Designing a minibinder against a Peptidase M41 domain

The target is a Peptidase M41 domain-containing protein from Bdellovibrionota, possibly one domain of a longer sequence.

Target sequence: MDQRRLKIAVHEIGHAVMALFRGQGVQKVSLKEMDSPGGTERYLGFMTLEPTEQKAEFTVNDASRKIMISLGGYASEILFFEVCTPGGDDLATAARWAESLLQVEEYRSWMDVLPVPEPGPLDEIQNLQVRAYIHHMIPECAKALAPLGPLIKFLAEELYKKDELTGIEVEAHFNSFMQQSQ
Starting binder, the first parent: SSSRARFYRKLIREAKKIMEAYAPKVKEENKEEFKELYKKMKDALDSDSDNIEEQVDLLDEFFDFMFKNFGLPYARLMYWLLDAALSDDDD

Predicted structure:
Amino acid sequence: MDQRRLKIAVHEIGHAVMALFRGQGVQKVSLKEMDSPGGTERYLGFMTLEPTEQKAEFTVNDASRKIMISLGGYASEILFFEVCTPGGDDLATAARWAESLLQVEEYRSWMDVLPVPEPGPLDEIQNLQVRAYIHHMIPECAKALAPLGPLIKFLAEELYKKDELTGIEVEAHFNSFMQQSQ
Amino acid sequence: SSSRARFYRKLIREAKKIMEAYAPKVKEENKEEFKELYKKMKDALDSDSDNIEEQVDLLDEFFDFMFKNFGLPYARLMYWLLDAALSDDDD
Repeated sequence: MDQRRLKIAVHEIGHAVMALFRGQGVQKVSLKEMDSPGGTERYLGFMTLEPTEQKAEFTVNDASRKIMISLGGYASEILFFEVCTPGGDDLATAARWAESLLQVEEYRSWMDVLPVPEPGPLDEIQNLQVRAYIHHMIPECAKALAPLGPLIKFLAEELYKKDELTGIEVEAHFNSFMQQSQ
Repeated sequence: SSSRARFYRKLIREAKKIMEAYAPKVKEENKEEFKELYKKMKDALDSDSDNIEEQVDLLDEFFDFMFKNFGLPYARLMYWLLDAALSDDDD
């Protein structure tokens, strides 16, 4: 088994499972390579969300949802490999949404008391409050996904085998897993 | 789908139980908001509605209330809800 390919599969499934838990539909998950918008990077796998109705206004809950989905890949890596390497578009997206939370007094006050991490992969986040928040949130997201560990493992192995899963396939397994807990 | 709607209803049911546990800790100035949110949860569970968007919006309102009033971060609440929803102890 190719360990780099498995790591990518676990990462992309983490996004998908977090999205479904947060009520966001998944269009597909793929291990196929694609260029970033503007062609400045090459993704080694991806997850795309179902299109949603555009809302006129930012909300705290929408920002929180986007942050957690963006961190879902790192969270699942921690769950299965006990380590993650944050960086790239996922981290940048989470940081941008976390900056929006700083504009909300309750979140700013909470973030102000979080310890800033030692130098490391999060150093690309310039705002120290945002850096501390993301540092805190990655392991929290891993704890949140832990009950879904068997589902993530199964889906990651299916993605590894098939290169791609449709959102319909991912959702079917998600629903089946949830039904066995009843 | 109906399976997702059933799952979100189970999460709302667990969220309602958490609100019941926190009811003694609600400050006087927040009691009206608590009562309104609790009533929304009860009404959603009584209605047999399968509207996923409404269910997710209600859960988001719960997360925001718990964070603002008790300092509980969203990821921790998700863990509590998911852990409770996946257990067999509500036979």

Every structure and every effect on binding below is computed, taken from a structure prediction model's judgement of the interface, and none of it has been measured.

1. Affinity for the target after S3H/R76Y: predicted to be reduced. S3 sits near the start of the binder's first helix, where it touches the target's N175 and hydrogen-bonds to Q179. R76, in the fourth helix, only grazes the target's E140. The model settles on no clear placement for either new side chain. Histidine is much bulkier than serine, and tyrosine gives up a positive charge beside an acidic residue, so either swap could plausibly hurt. Tested together, they can't be told apart. The parent stays as it was.

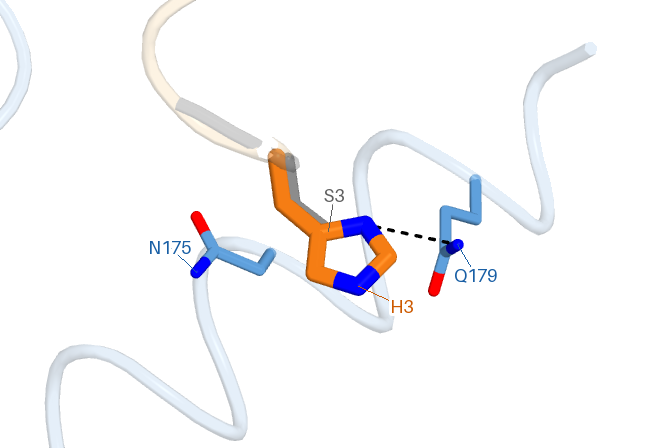
S3H in close-up, with the old side chain gray, the new one orange and the target's N175 and Q179 blue. These views use one predicted model apiece and draw its polar contacts as dashes; the text goes by what most predictions agree on, which may be fewer bonds.

2. For the L86G variant, predicted affinity for the target falls relative to the parent. L86 lies near the end of the fourth helix, where its greasy side chain rests against the target's P147, F177 and S181. Glycine has no side chain to put there, and the model offers no reliable picture of the altered site. The likely reason is simple: the hydrophobic contact is gone and nothing replaces it. The parent keeps its leucine.

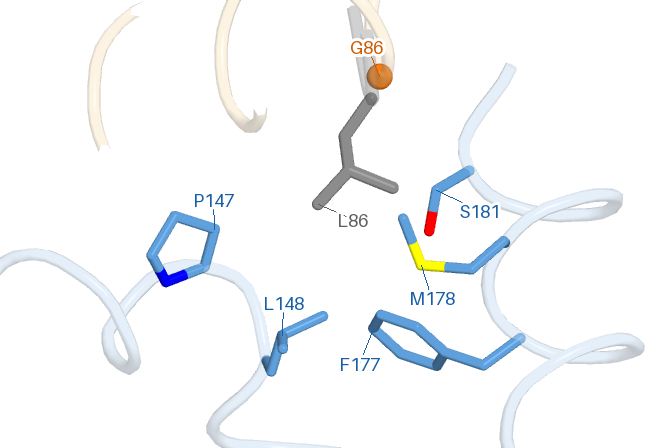
L86G in close-up, beside the target's P147, L148, F177, M178 and S181.

3. L86S is worth a look, because it is predicted to impair binding to the target. The position is the same, and so is the leucine being replaced, with its contacts to the target's P147, F177 and S181. Serine is small and polar, so it probably can't make up for the lost greasy surface next to a proline and a phenylalanine. The new side chain's position is again uncertain. L86 stays in the parent.

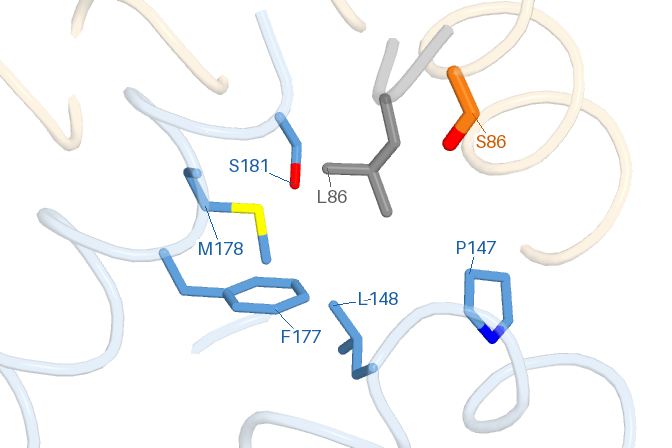
L86S in close-up, beside the target's P147, L148, F177, M178 and S181.

4. For the L82F variant, the predicted strength of binding shrinks. L82 is one turn before L86 on the fourth helix and packs against the target's F21, P147 and L148. Phenylalanine is just as greasy but larger, and the model can't place it with confidence. Since the swap keeps the hydrophobic character, size or shape is the likelier problem, though no contacts are available to confirm it. The parent is unchanged.

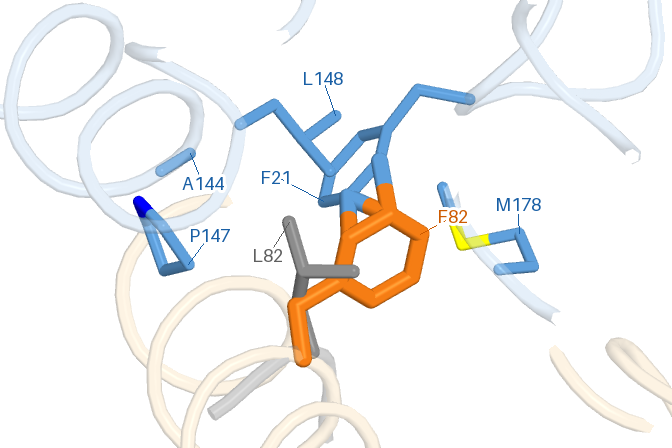
L82F in close-up, beside the target's F21, A144, P147, L148 and M178.

5. Scored D64F. Verdict: a large predicted gain. D64, in the third helix, makes only slight contact with the target's V60 and N61. F64 packs firmly against V60 and Y107. A charged side chain has little to offer a valine and a tyrosine, whereas an aromatic ring can cover both, which probably explains much of the gain. Nearby, D60 loses a backbone hydrogen bond to the target's N61, and at the far end of the binder D88 picks up contacts with S181 and Q182. D64F is carried forward, and this design becomes the parent.

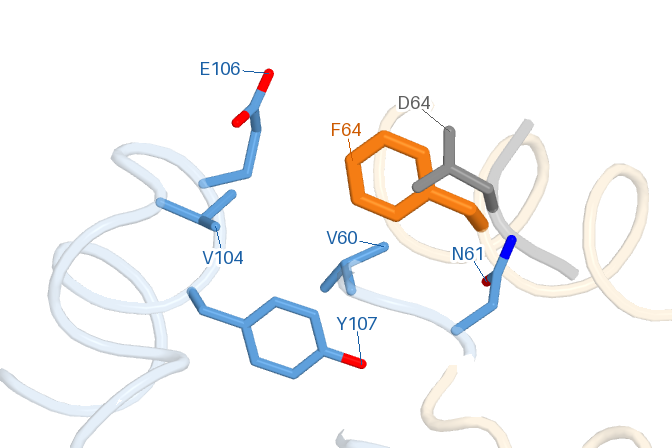
D64F in close-up, beside the target's V60, N61, V104, E106 and Y107.

6. F67M is predicted to weaken binding. F67 is one turn along the third helix from the new F64, and it packs on the target's E106, Y107 and W110. Methionine still reaches Y107 and W110 but loses E106. It is also hydrophobic, so what goes missing is the flat aromatic ring, a natural partner for a tyrosine and a tryptophan. Farther away, L86 gains M178 while D88 loses both of its contacts. The parent keeps F67.

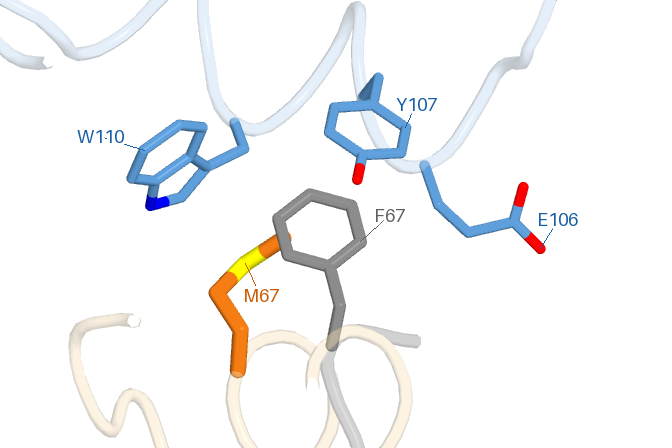
F67M in close-up, beside the target's E106, Y107 and W110.

7. Affinity for the target after F7H/E61A: predicted to be sharply reduced. F7, on the first helix, packs against the target's F21, F174 and M178. E61, on the third, barely meets N61 of the target. Neither replacement gets a dependable placement. Putting a polar histidine into such a greasy pocket is the more obvious liability, but the pair was tested as a unit, so the blame can't be assigned. Neither swap is kept.

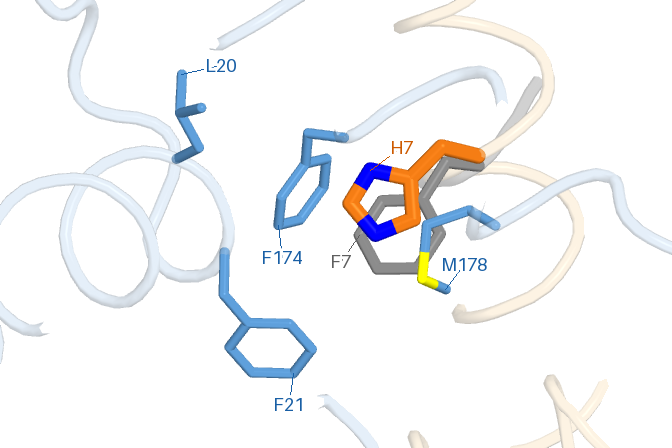
F7H in close-up, beside the target's L20, F21, F174 and M178.

8. For the M78L variant, predicted affinity for the target falls relative to the parent. M78 sits in the middle of the interface on the fourth helix, touching the target's F21, R22, M68 and A144. Leucine holds on to F21 alone. Both side chains are hydrophobic, but methionine is longer and more flexible, which may be how it reaches several neighbours at once. L11 also loses its contact with F21, and D88 its contact with S181. M78 remains in the parent.

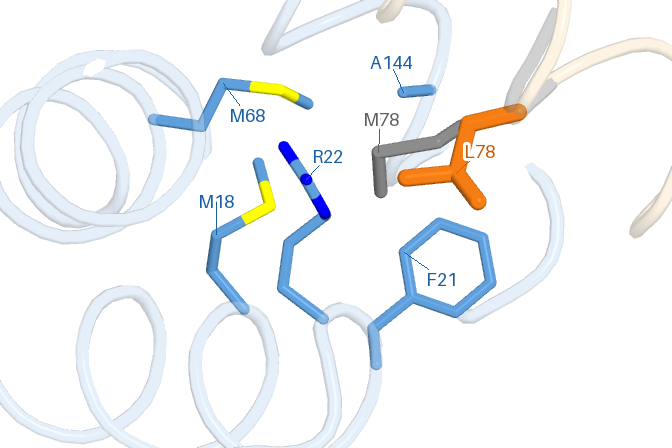
M78L in close-up, beside the target's M18, F21, R22, M68 and A144.

9. D60S/E61P is worth a look, because it is predicted to impair binding to the target badly. D60, on the third helix, forms salt bridges with the target's R22 and R65 and packs on N61. Its neighbour E61 hardly touches the target. Serine carries no charge to pair with the two arginines, and proline tends to disrupt a helix when placed in its middle. Either could be responsible, and the model gives no firm view of the new site. The parent is kept.

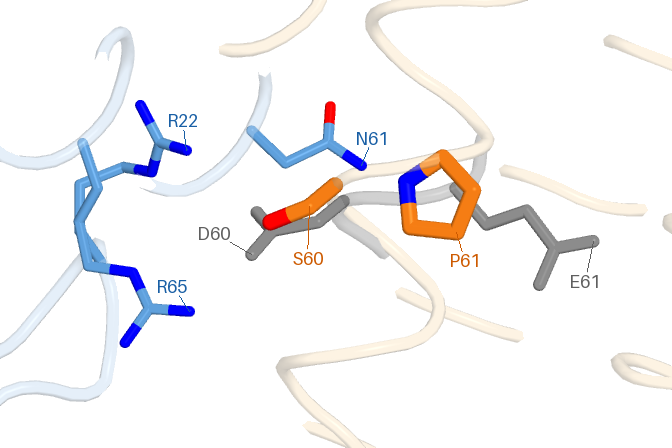
D60S and E61P in close-up, beside the target's R22, N61 and R65.

10. For the F67Y variant, the predicted strength of binding shrinks by a wide margin. F67 is still packed on the target's E106, Y107 and W110. Tyrosine keeps the ring and adds only a hydroxyl group, yet the model no longer finds a trustworthy arrangement. The added polar group is probably unwelcome in a snug, mostly aromatic spot, though the contacts can't show how. F67 stays.

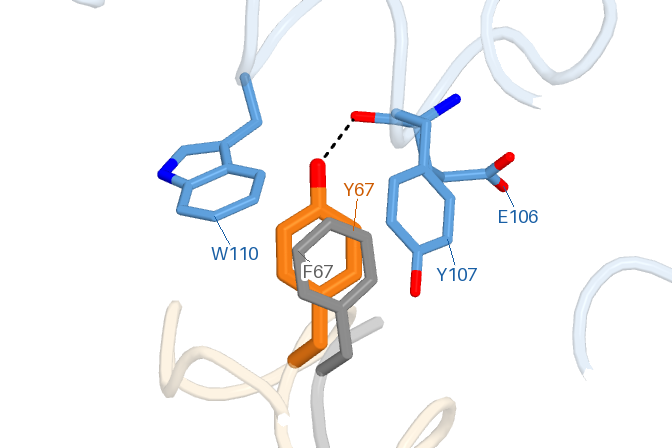
F67Y in close-up, beside the target's E106, Y107 and W110.

11. Scored L11P/F67V. Verdict: a large predicted loss. L11, midway along the first helix, packs on the target's F21, while F67 covers E106, Y107 and W110. Proline threatens the helix that presents L11, and valine is smaller than phenylalanine and has no ring. Both changes look costly, but their shares can't be separated, and neither new side chain is placed reliably. The parent carries on unaltered.

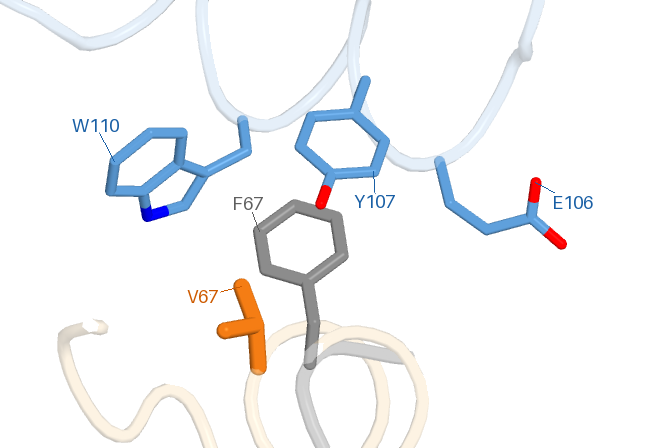
F67V in close-up, beside the target's E106, Y107 and W110.

12. F7I is predicted to improve binding. F7 packs on the target's F21, F174 and M178. I7 gives up F21 but keeps the other two and adds N175. Isoleucine is smaller yet still hydrophobic, so it probably suits this greasy pocket without needing a ring. L82 and L86 both gain contact with M178, while S3 loses its hydrogen bond to Q179 and D88 its touch on Q182. F7I joins D64F in the new parent.

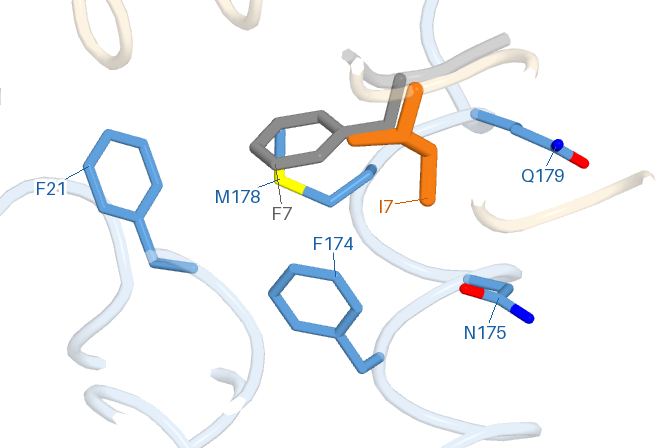
F7I in close-up, beside the target's F21, F174, N175, M178 and Q179.

13. Affinity for the target after Y74P/D91N: predicted to be greatly improved. Y74 opens the fourth helix and packs on the target's S64. P74 replaces that with faint contacts to R22, S64, M68 and Y107. D91, at the binder's tail, has no steady contact before or after. The local contacts alone don't explain the size of the gain, but others appear nearby: F64 reaches V104, A75 reaches C141, and R76 forms a salt bridge with E140. Proline is well tolerated at the start of a helix, so a better-set helix is one possible reason. Both swaps enter the parent, with their credit undivided.

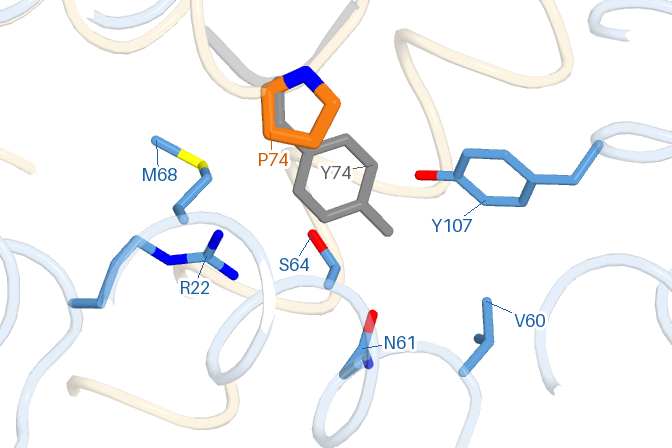
Y74P in close-up, beside the target's R22, V60, N61, S64, M68 and Y107.

14. For the N69A/M78L variant, predicted affinity for the target falls relative to the parent. N69, on the third helix, has no steady target contact, and neither does A69. M78 now packs on the target's M18, F21, M68 and A144, of which L78 keeps F21 and A144. Losing the longer side chain's reach again seems a fair explanation, though the pairing leaves some doubt. D60 regains its backbone hydrogen bond to N61, while F63 loses F21 and A75 loses C141. The parent stands.

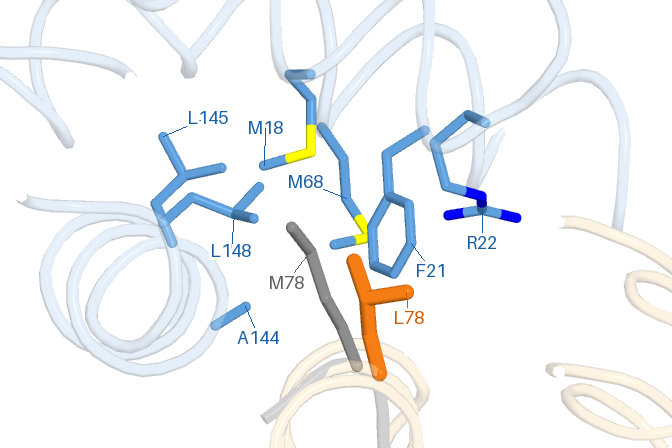
M78L in close-up, beside the target's M18, F21, R22, M68, A144, L145 and L148.

15. Y8Q/K10R is worth a look, because it is predicted to impair binding to the target severely. On the first helix, Y8's side chain hydrogen-bonds to the backbone of the target's L20 and packs on G23. Q8 bonds to the backbone of F21 instead and keeps G23. K10's side chain bonds to the backbone of M178, whereas R10 merely skims S181. That lost bond is the clearest local damage, although the two swaps aren't separated. R4 gains a salt bridge with the target's E50, but S3, F63 and A75 each lose a contact. Neither swap is adopted.

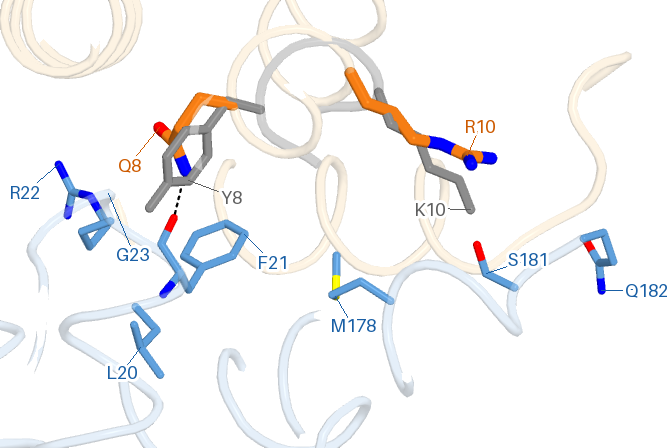
Y8Q and K10R in close-up, beside the target's L20, F21, R22, G23, M178, S181 and Q182.

16. For the M78L variant, now without N69A, the predicted strength of binding shrinks greatly. L78 again keeps the target's F21 and A144 and loses M18 and M68. F63 and A75 drop the same contacts as in candidate 14, and R4 gains L20. The shorter reach of leucine remains the likeliest reason. Why the loss is larger here than alongside N69A isn't clear from the contacts. M78 is retained.

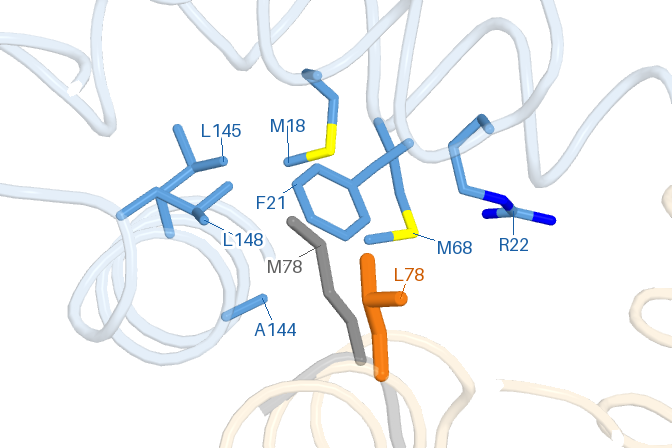
M78L in close-up, beside the target's M18, F21, R22, M68, A144, L145 and L148.

The best design overall is the parent set by candidate 13. It carries F7I, D64F, Y74P and D91N, and its predicted binding is far stronger than the starting design's.

Final binder: SSSRARIYRKLIREAKKIMEAYAPKVKEENKEEFKELYKKMKDALDSDSDNIEEQVDLLDEFFFFMFKNFGLPPARLMYWLLDAALSDDDN

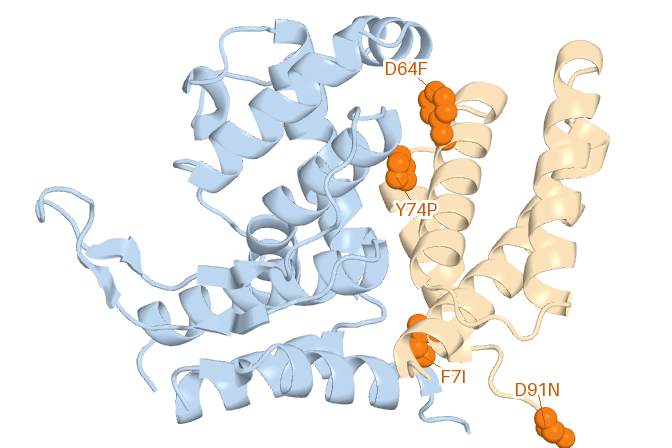
The whole final complex, with the target pale blue, the binder pale orange and the side chains that differ from the start shown as orange spheres.

What this target wants from a binder, as far as the predictions go, is a greasy core with well-placed charges around it. On the third helix, they favor phenylalanine at 64, against the target's V60, V104 and Y107, and at 67, against E106, Y107 and W110. Position 67 looks strict: methionine and tyrosine each score worse alone, and valine does so alongside L11P. On the fourth helix, methionine at 78 beats leucine in every test, leucine at 82 beats phenylalanine, and leucine at 86 beats glycine or serine. On the first helix, isoleucine at 7 beats phenylalanine, and histidine looks risky, though it was tried only with E61A.

Around that core, the predictions favor an acid at 60 to pair with the target's R22 and R65, and a base at 76 facing E140. They also favor keeping Y8 and K10, which bond to the target's backbone. The evidence for all four comes from paired swaps, so it is weaker. Proline scores well at 74, where the fourth helix begins, again as part of a pair, and poorly in both pairs that place it mid-helix. The things to avoid are small or polar side chains at the greasy positions, lost charges opposite the target's arginines, and the assumption that one hydrophobic residue can stand in for another.